Mutating a minibinder against small nuclear ribonucleoprotein G

The target is small nuclear ribonucleoprotein G: MAWLPVAEKAPLFPLSRLPRFMDKKLSLKLNGGRHVQGILRGFDPFMNLVIDECVEMATSGQQNNIGMVVIRGNSIIMLEALERV

The starting binder has 69 residues: PLTPAQRAAVARKVIEIRRRGPRGVSAEIVRIDGPNLVLDVRVDGRTLRVHYFVPTADRPDGLVKVEPL

A model of the two together, with the target as the first chain:
Amino acid sequence: MAWLPVAEKAPLFPLSRLPRFMDKKLSLKLNGGRHVQGILRGFDPFMNLVIDECVEMATSGQQNNIGMVVIRGNSIIMLEALERV
Amino acid sequence: PLTPAQRAAVARKVIEIRRRGPRGVSAEIVRIDGPNLVLDVRVDGRTLRVHYFVPTADRPDGLVKVEPL
């Protein structure tokens, strides 16, 4: 009986689940306490993500629209779908 | 406004740039501005001009701006 400890955080988020989130809104927690939300438009095997209509949630409560961005996979702490897949 | 399919096509080109560098999209490049790229992408009978800006110290994300022509 082998146990594989599983954390539901990126980068441990299974890459095989990403296609299901295409064109869906995601919430991402990033290094440095950053929090962004946007629509998944593309990804690569290293979990680099292209996020469309990206909004950054400042700790002040201010929301900044930053448009289409590329998020480095190694910056992602946690990934969560905001829509059912 | 762009369709989801057009936005997905742009995203695929941006991923190609990250994976292969400019050589992966060389036929579509219209201009190189230092580390940044401008390319024209044909999608669904339209040309989309894509501006790709590399990460900087003040903006750790790559930035993509799309201009329909």

The site lies mostly on the target's strands. From the binder's first helix, Arg7 forms a salt bridge with target Asp52, Ala11 and Ile15 meet the surface around target Val50, and Arg18 rests on target Val70. In the binder's fourth strand, Gly62 and Val64 make backbone hydrogen bonds to target Val70 and Met68. Just before that strand, binder Asp61 forms a salt bridge with target Arg34.

All structures here are models, and every verdict on binding is predicted from them rather than measured.

What happens to binding when the binder carries R7E and G62M? It probably deteriorates sharply, and no reliable complex emerges. Glutamate would face target Asp52 with a like charge, while methionine adds bulk at the strand pairing. Either could be responsible, and the starting design remains the template.

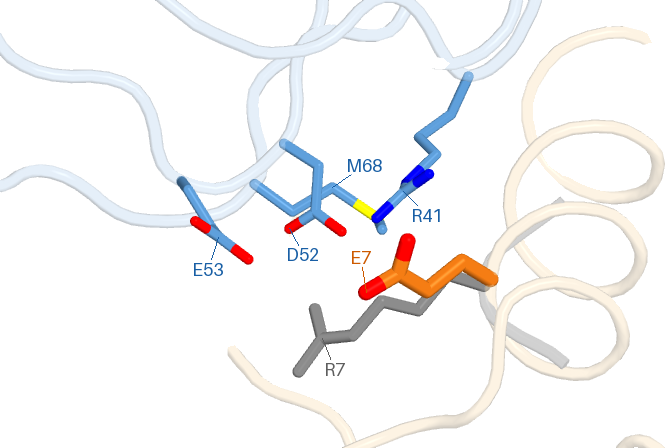
R7E overlaid on the template's pose near target Arg41 and Asp52, with the old side chain gray, the new one orange and target residues blue. Only one of the repeated predictions is pictured each time, with dashes for its possible hydrogen bonds; the description keeps to bonds found in a majority of the models.

Do P55R and G62A affect binding? They seem to: predicted binding weakens greatly, leaving the binder's placement uncertain. Binder Pro55, in a loop, has no steady target contact, whereas Gly62 bonds to target Val70. Either mutation might alter the backbone's preferred shape.

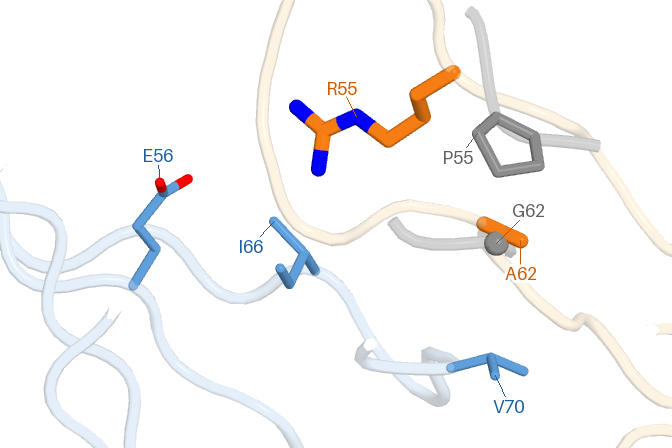
G62A and P55R with target Glu56, Ile66 and Val70.

Is binding diminished in the I15N mutant? Yes, severely, by prediction. Binder Ile15 lies against target Phe43, Asp44 and Val50, and with asparagine no convincing pose is found. A polar amide presumably suits this largely hydrophobic patch poorly.

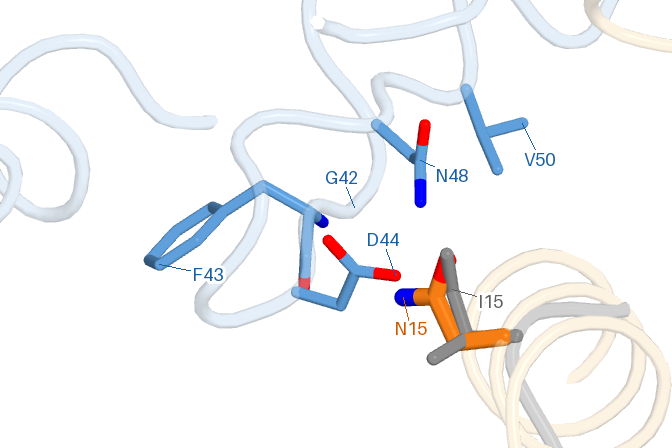
I15N overlaid on the template's pose near target Phe43, Asp44 and Val50.

Does G62L improve recognition of the target? No, modelled recognition worsens. Leucine keeps the backbone bond to target Val70 and leans on that residue. Binder Leu63 gains contact with target Ile66, but binder Asp61 loses target Ile71, suggesting that a side chain here displaces its neighbours.

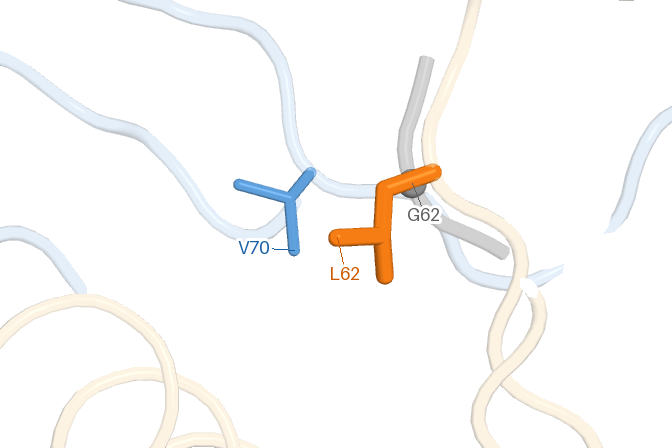
G62L beside target Val70.

What happens with P4L and R7Y in the first helix? Binding probably falls steeply, with no dependable pose. Binder Pro4 only grazes target Arg41, while tyrosine cannot reproduce the salt bridge to target Asp52. That loss is a plausible cause, though the mutations are not separated.

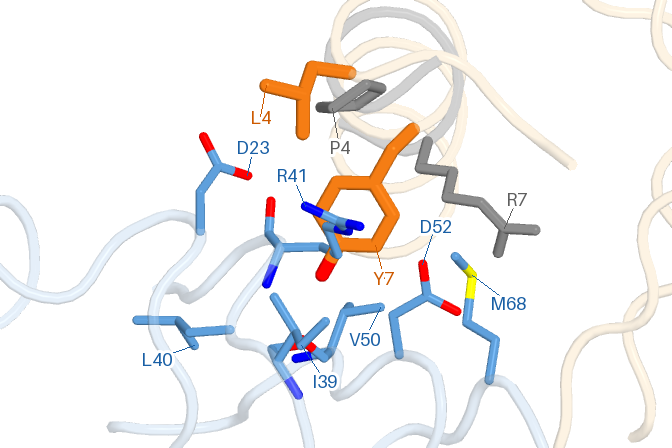
R7Y and P4L overlaid on the template's pose near target Arg41 and Asp52.

Do E28R and V41L affect binding? They seem to: predicted binding improves. These positions, in the binder's first and second strands, have no steady target contact before or after, so contacts do not explain the gain. Both mutations enter the template.

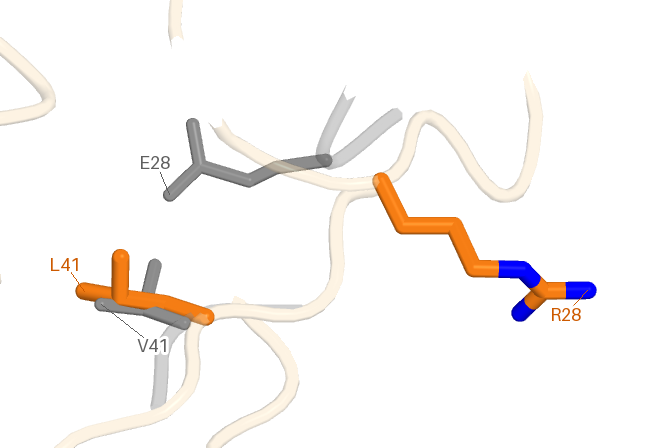
E28R and V41L, with no target residue close enough to draw.

Is binding diminished by I15V with G62N? Yes, it is expected to weaken. The shorter valine keeps target Phe43 and gains Gly42 but loses Val50, which binder Val14 now meets. Asparagine keeps the backbone bond and lies against target Val70, as leucine did. Binder Arg7 also stops packing against target Arg41. Either mutation may contribute.

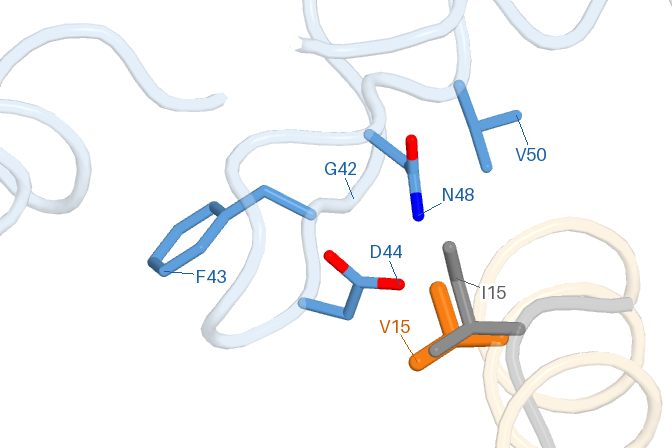
I15V near target Gly42, Phe43 and Val50.

Does L63R confer better recognition? No, predicted recognition is essentially unaffected. In the binder's fourth strand, leucine only brushes the target, whereas arginine lies against target Ile66 and Val69. The closer contact brings no clear benefit, and the template keeps Leu63.

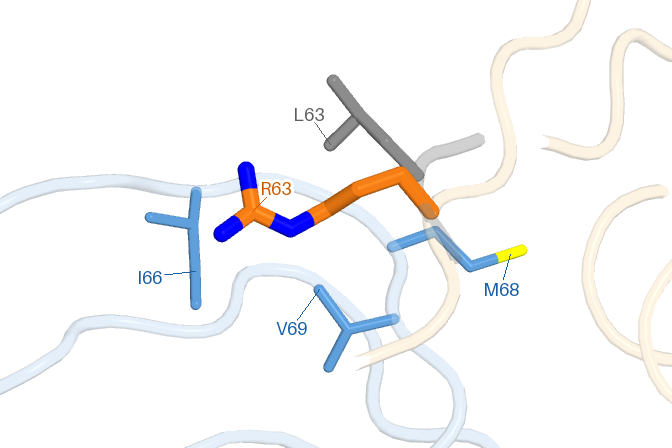
L63R near target Ile66, Met68 and Val69.

What happens when the binder carries R18W and D61T? Binding probably deteriorates greatly. Tryptophan meets target Asn48 and Arg72 instead of Val70, and threonine gives up the salt bridge to target Arg34. New contacts, including binder Arg19 with target Asp44 and Phe46, apparently cannot compensate.

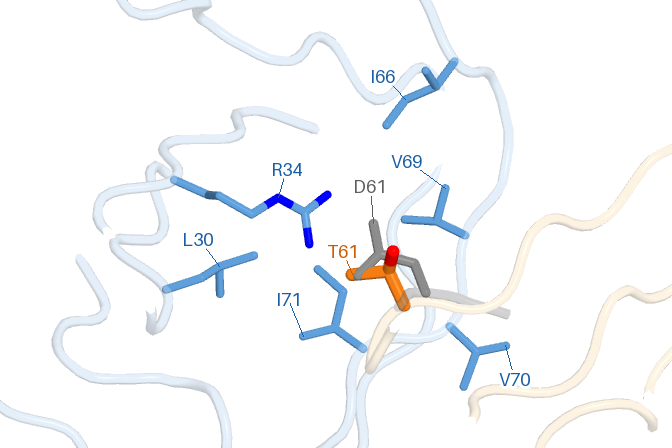
D61T near target Leu30, Arg34 and Ile71.

Does I15L affect binding? It seems to: computed binding improves. Leucine retains target Phe43 and Val50 and adds Gly42 and Asn48. It is about as hydrophobic as isoleucine but branches farther from the backbone, which probably fits this patch better. I15L joins the template.

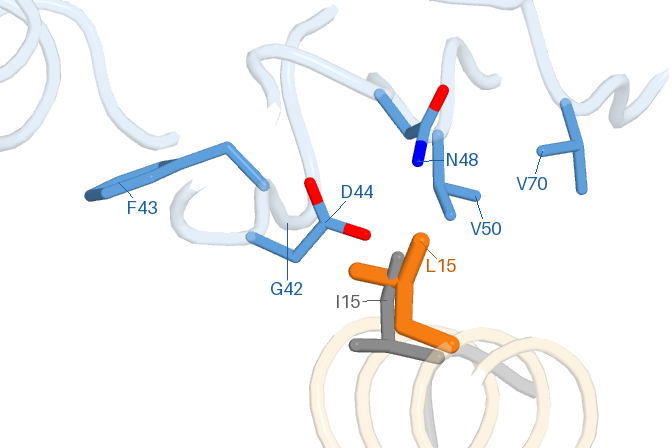
I15L among target Gly42, Phe43, Asn48 and Val50.

Is binding diminished by F53K with D61I? No, it is predicted to hold level. Position 53, in the binder's third strand, has no steady target contact either way. Isoleucine loses the salt bridge but packs against target Leu30, Arg34 and Val69, while binder Val14, Tyr52 and Pro55 close on target Val70. Nonpolar contact may offset the lost charge pair. Neither mutation is kept.

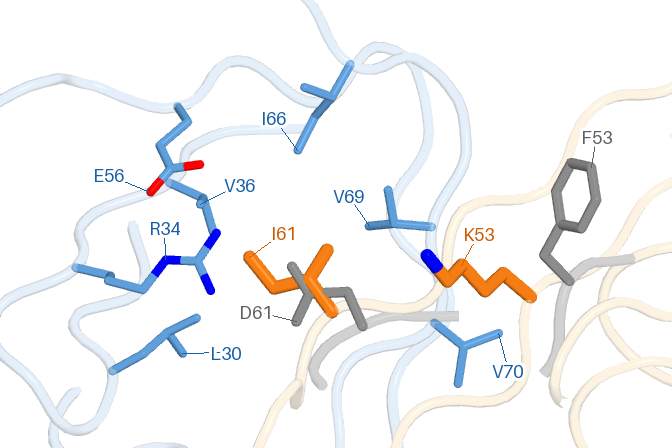
D61I and F53K with target Leu30, Arg34 and Val69.

Do Y52V and L63S improve recognition? No, modelled recognition becomes far worse, without a trustworthy pose. Binder Tyr52 only skims target Val70, and binder Leu63 target Met68 and Val69. Such light contacts hardly explain the loss; perhaps these strand residues support the binder's own fold.

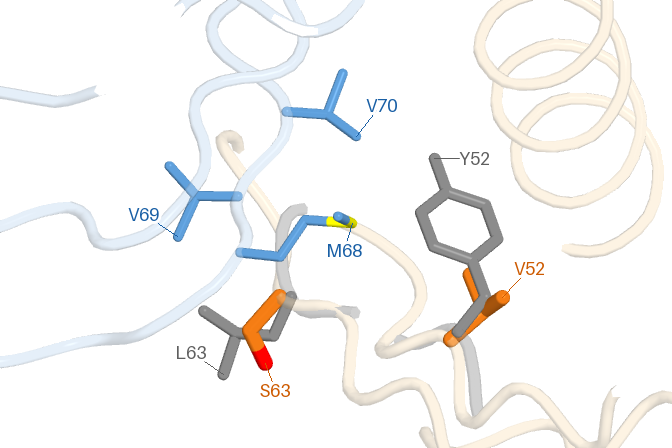
L63S and Y52V overlaid on the template's pose near target Met68, Val69 and Val70.

What happens with L39I and D61I? Binding probably stays level. Position 39, in the binder's second strand, makes no steady target contact with either side chain. Binder Ile61 again trades the salt bridge for packing against target Leu30, Arg34 and Val69. The template is unchanged.

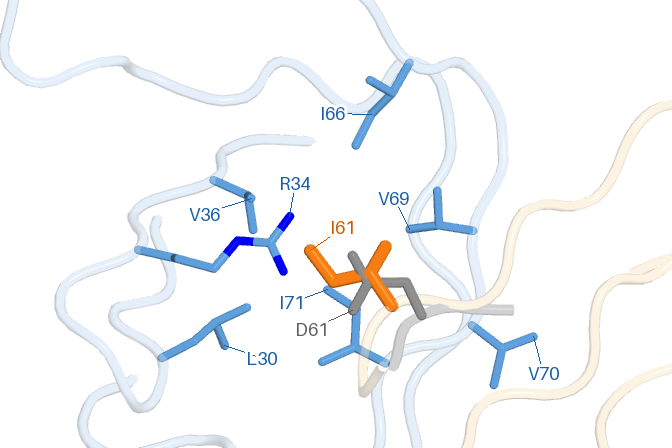
D61I near target Leu30, Arg34 and Val69.

Do L39I and L63R together affect binding? They seem to: predicted binding improves. Binder Arg63 turns a glancing contact into packing against target Ile66 and Val69, while binder Ile39 stays off the interface. Each has appeared in a neutral mutant, so the gain may depend on their combination or on the template now carrying Leu15. Both are carried forward.

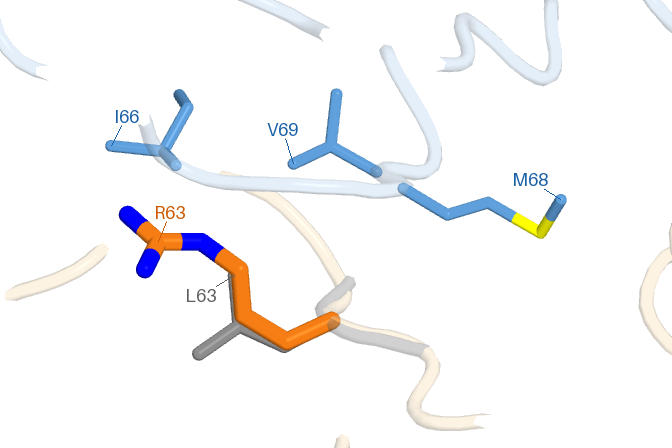
L63R beside target Ile66, Met68 and Val69.

Is binding diminished in the P60Q mutant? No, it is expected to stay about the same. Proline in this binder loop rests on target Arg34, while glutamine scarcely reaches it, so that contact seems dispensable. The template keeps Pro60.

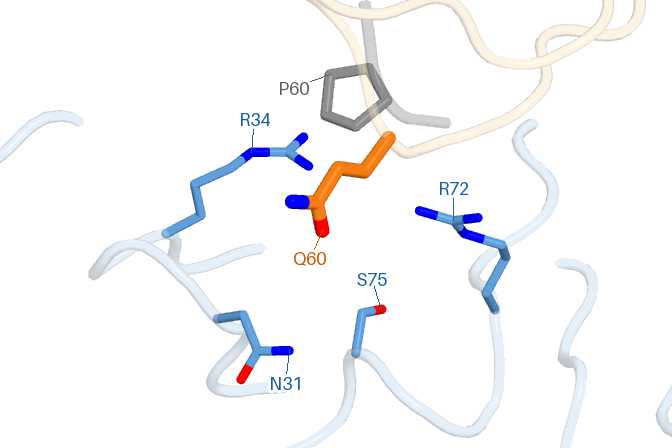
P60Q near target Arg34 and Arg72.

Do L15A and R63I confer better recognition? No, predicted recognition worsens drastically, and the binder cannot be placed with confidence. Alanine is probably too short to cover target Phe43 and Val50 as leucine does, and isoleucine replaces the arginine lying on target Ile66 and Val69. Their separate costs are unknown.

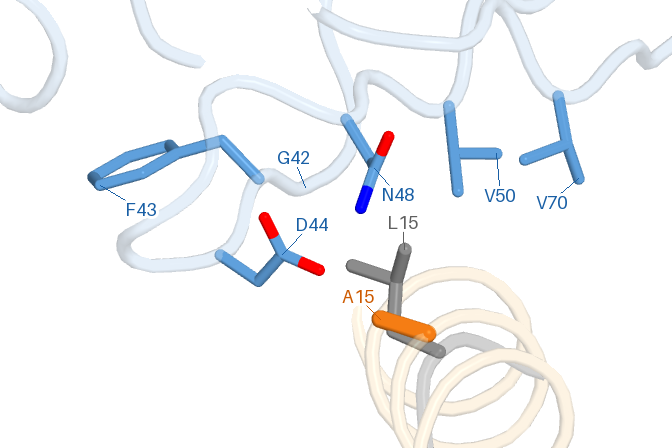
L15A overlaid on the template's pose near target Phe43, Asn48 and Val50.

What happens with R18Q and Y52F? Binding probably deteriorates. Glutamine removes a like charge near target Arg72 but largely lets go of target Val70, which binder position 52 only grazes with either ring. The lost packing may outweigh the relief, though the missing tyrosine hydroxyl could also matter. Neither mutation is kept.

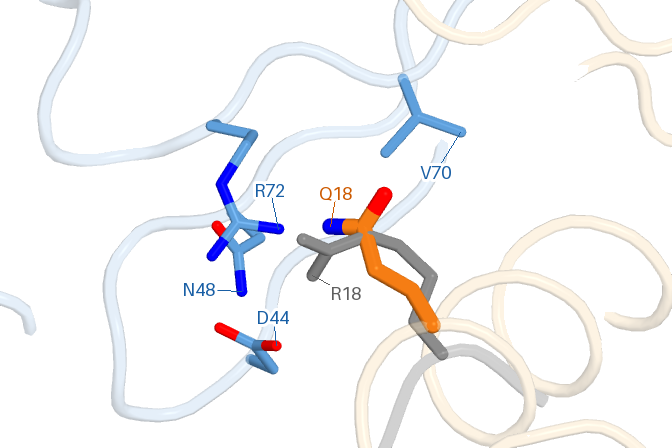
R18Q near target Asn48, Val70 and Arg72.

The best design carries I15L, E28R, L39I, V41L and L63R, and is predicted to bind far better than the start: PLTPAQRAAVARKVLEIRRRGPRGVSARIVRIDGPNLVIDLRVDGRTLRVHYFVPTADRPDGRVKVEPL

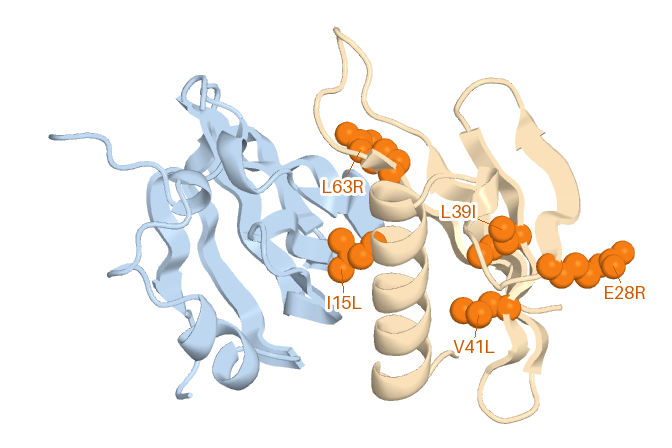
The final complex, with the target pale blue, the binder pale orange and side chains that differ from the start as orange spheres.

What does this target want from a binder? The predictions favor a helix and a pairing strand working together. On the helix, the clearest preference is a hydrophobic side chain at position 15 against target Phe43 and Val50, with leucine the best tried. Binder Ala11 sits alongside, Arg7 pairs with target Asp52, and Arg18 covers target Val70, although these arginines are tested only in double mutants.

On the binder's strand, the predictions favor Gly62 and Val64 bonded to the target's backbone, with Arg63 between them when Ile39 and Leu15 are present. The preceding loop is more tolerant, accepting glutamine at position 60 and either a salt-bridging aspartate or a well-packed isoleucine at 61. Mutations away from the interface can also help. The predictions argue against a polar residue at 15 or replacing Gly62 and, less directly, against shrinking Leu15, removing Arg7 or Arg18, or trimming positions 52 and 63 together.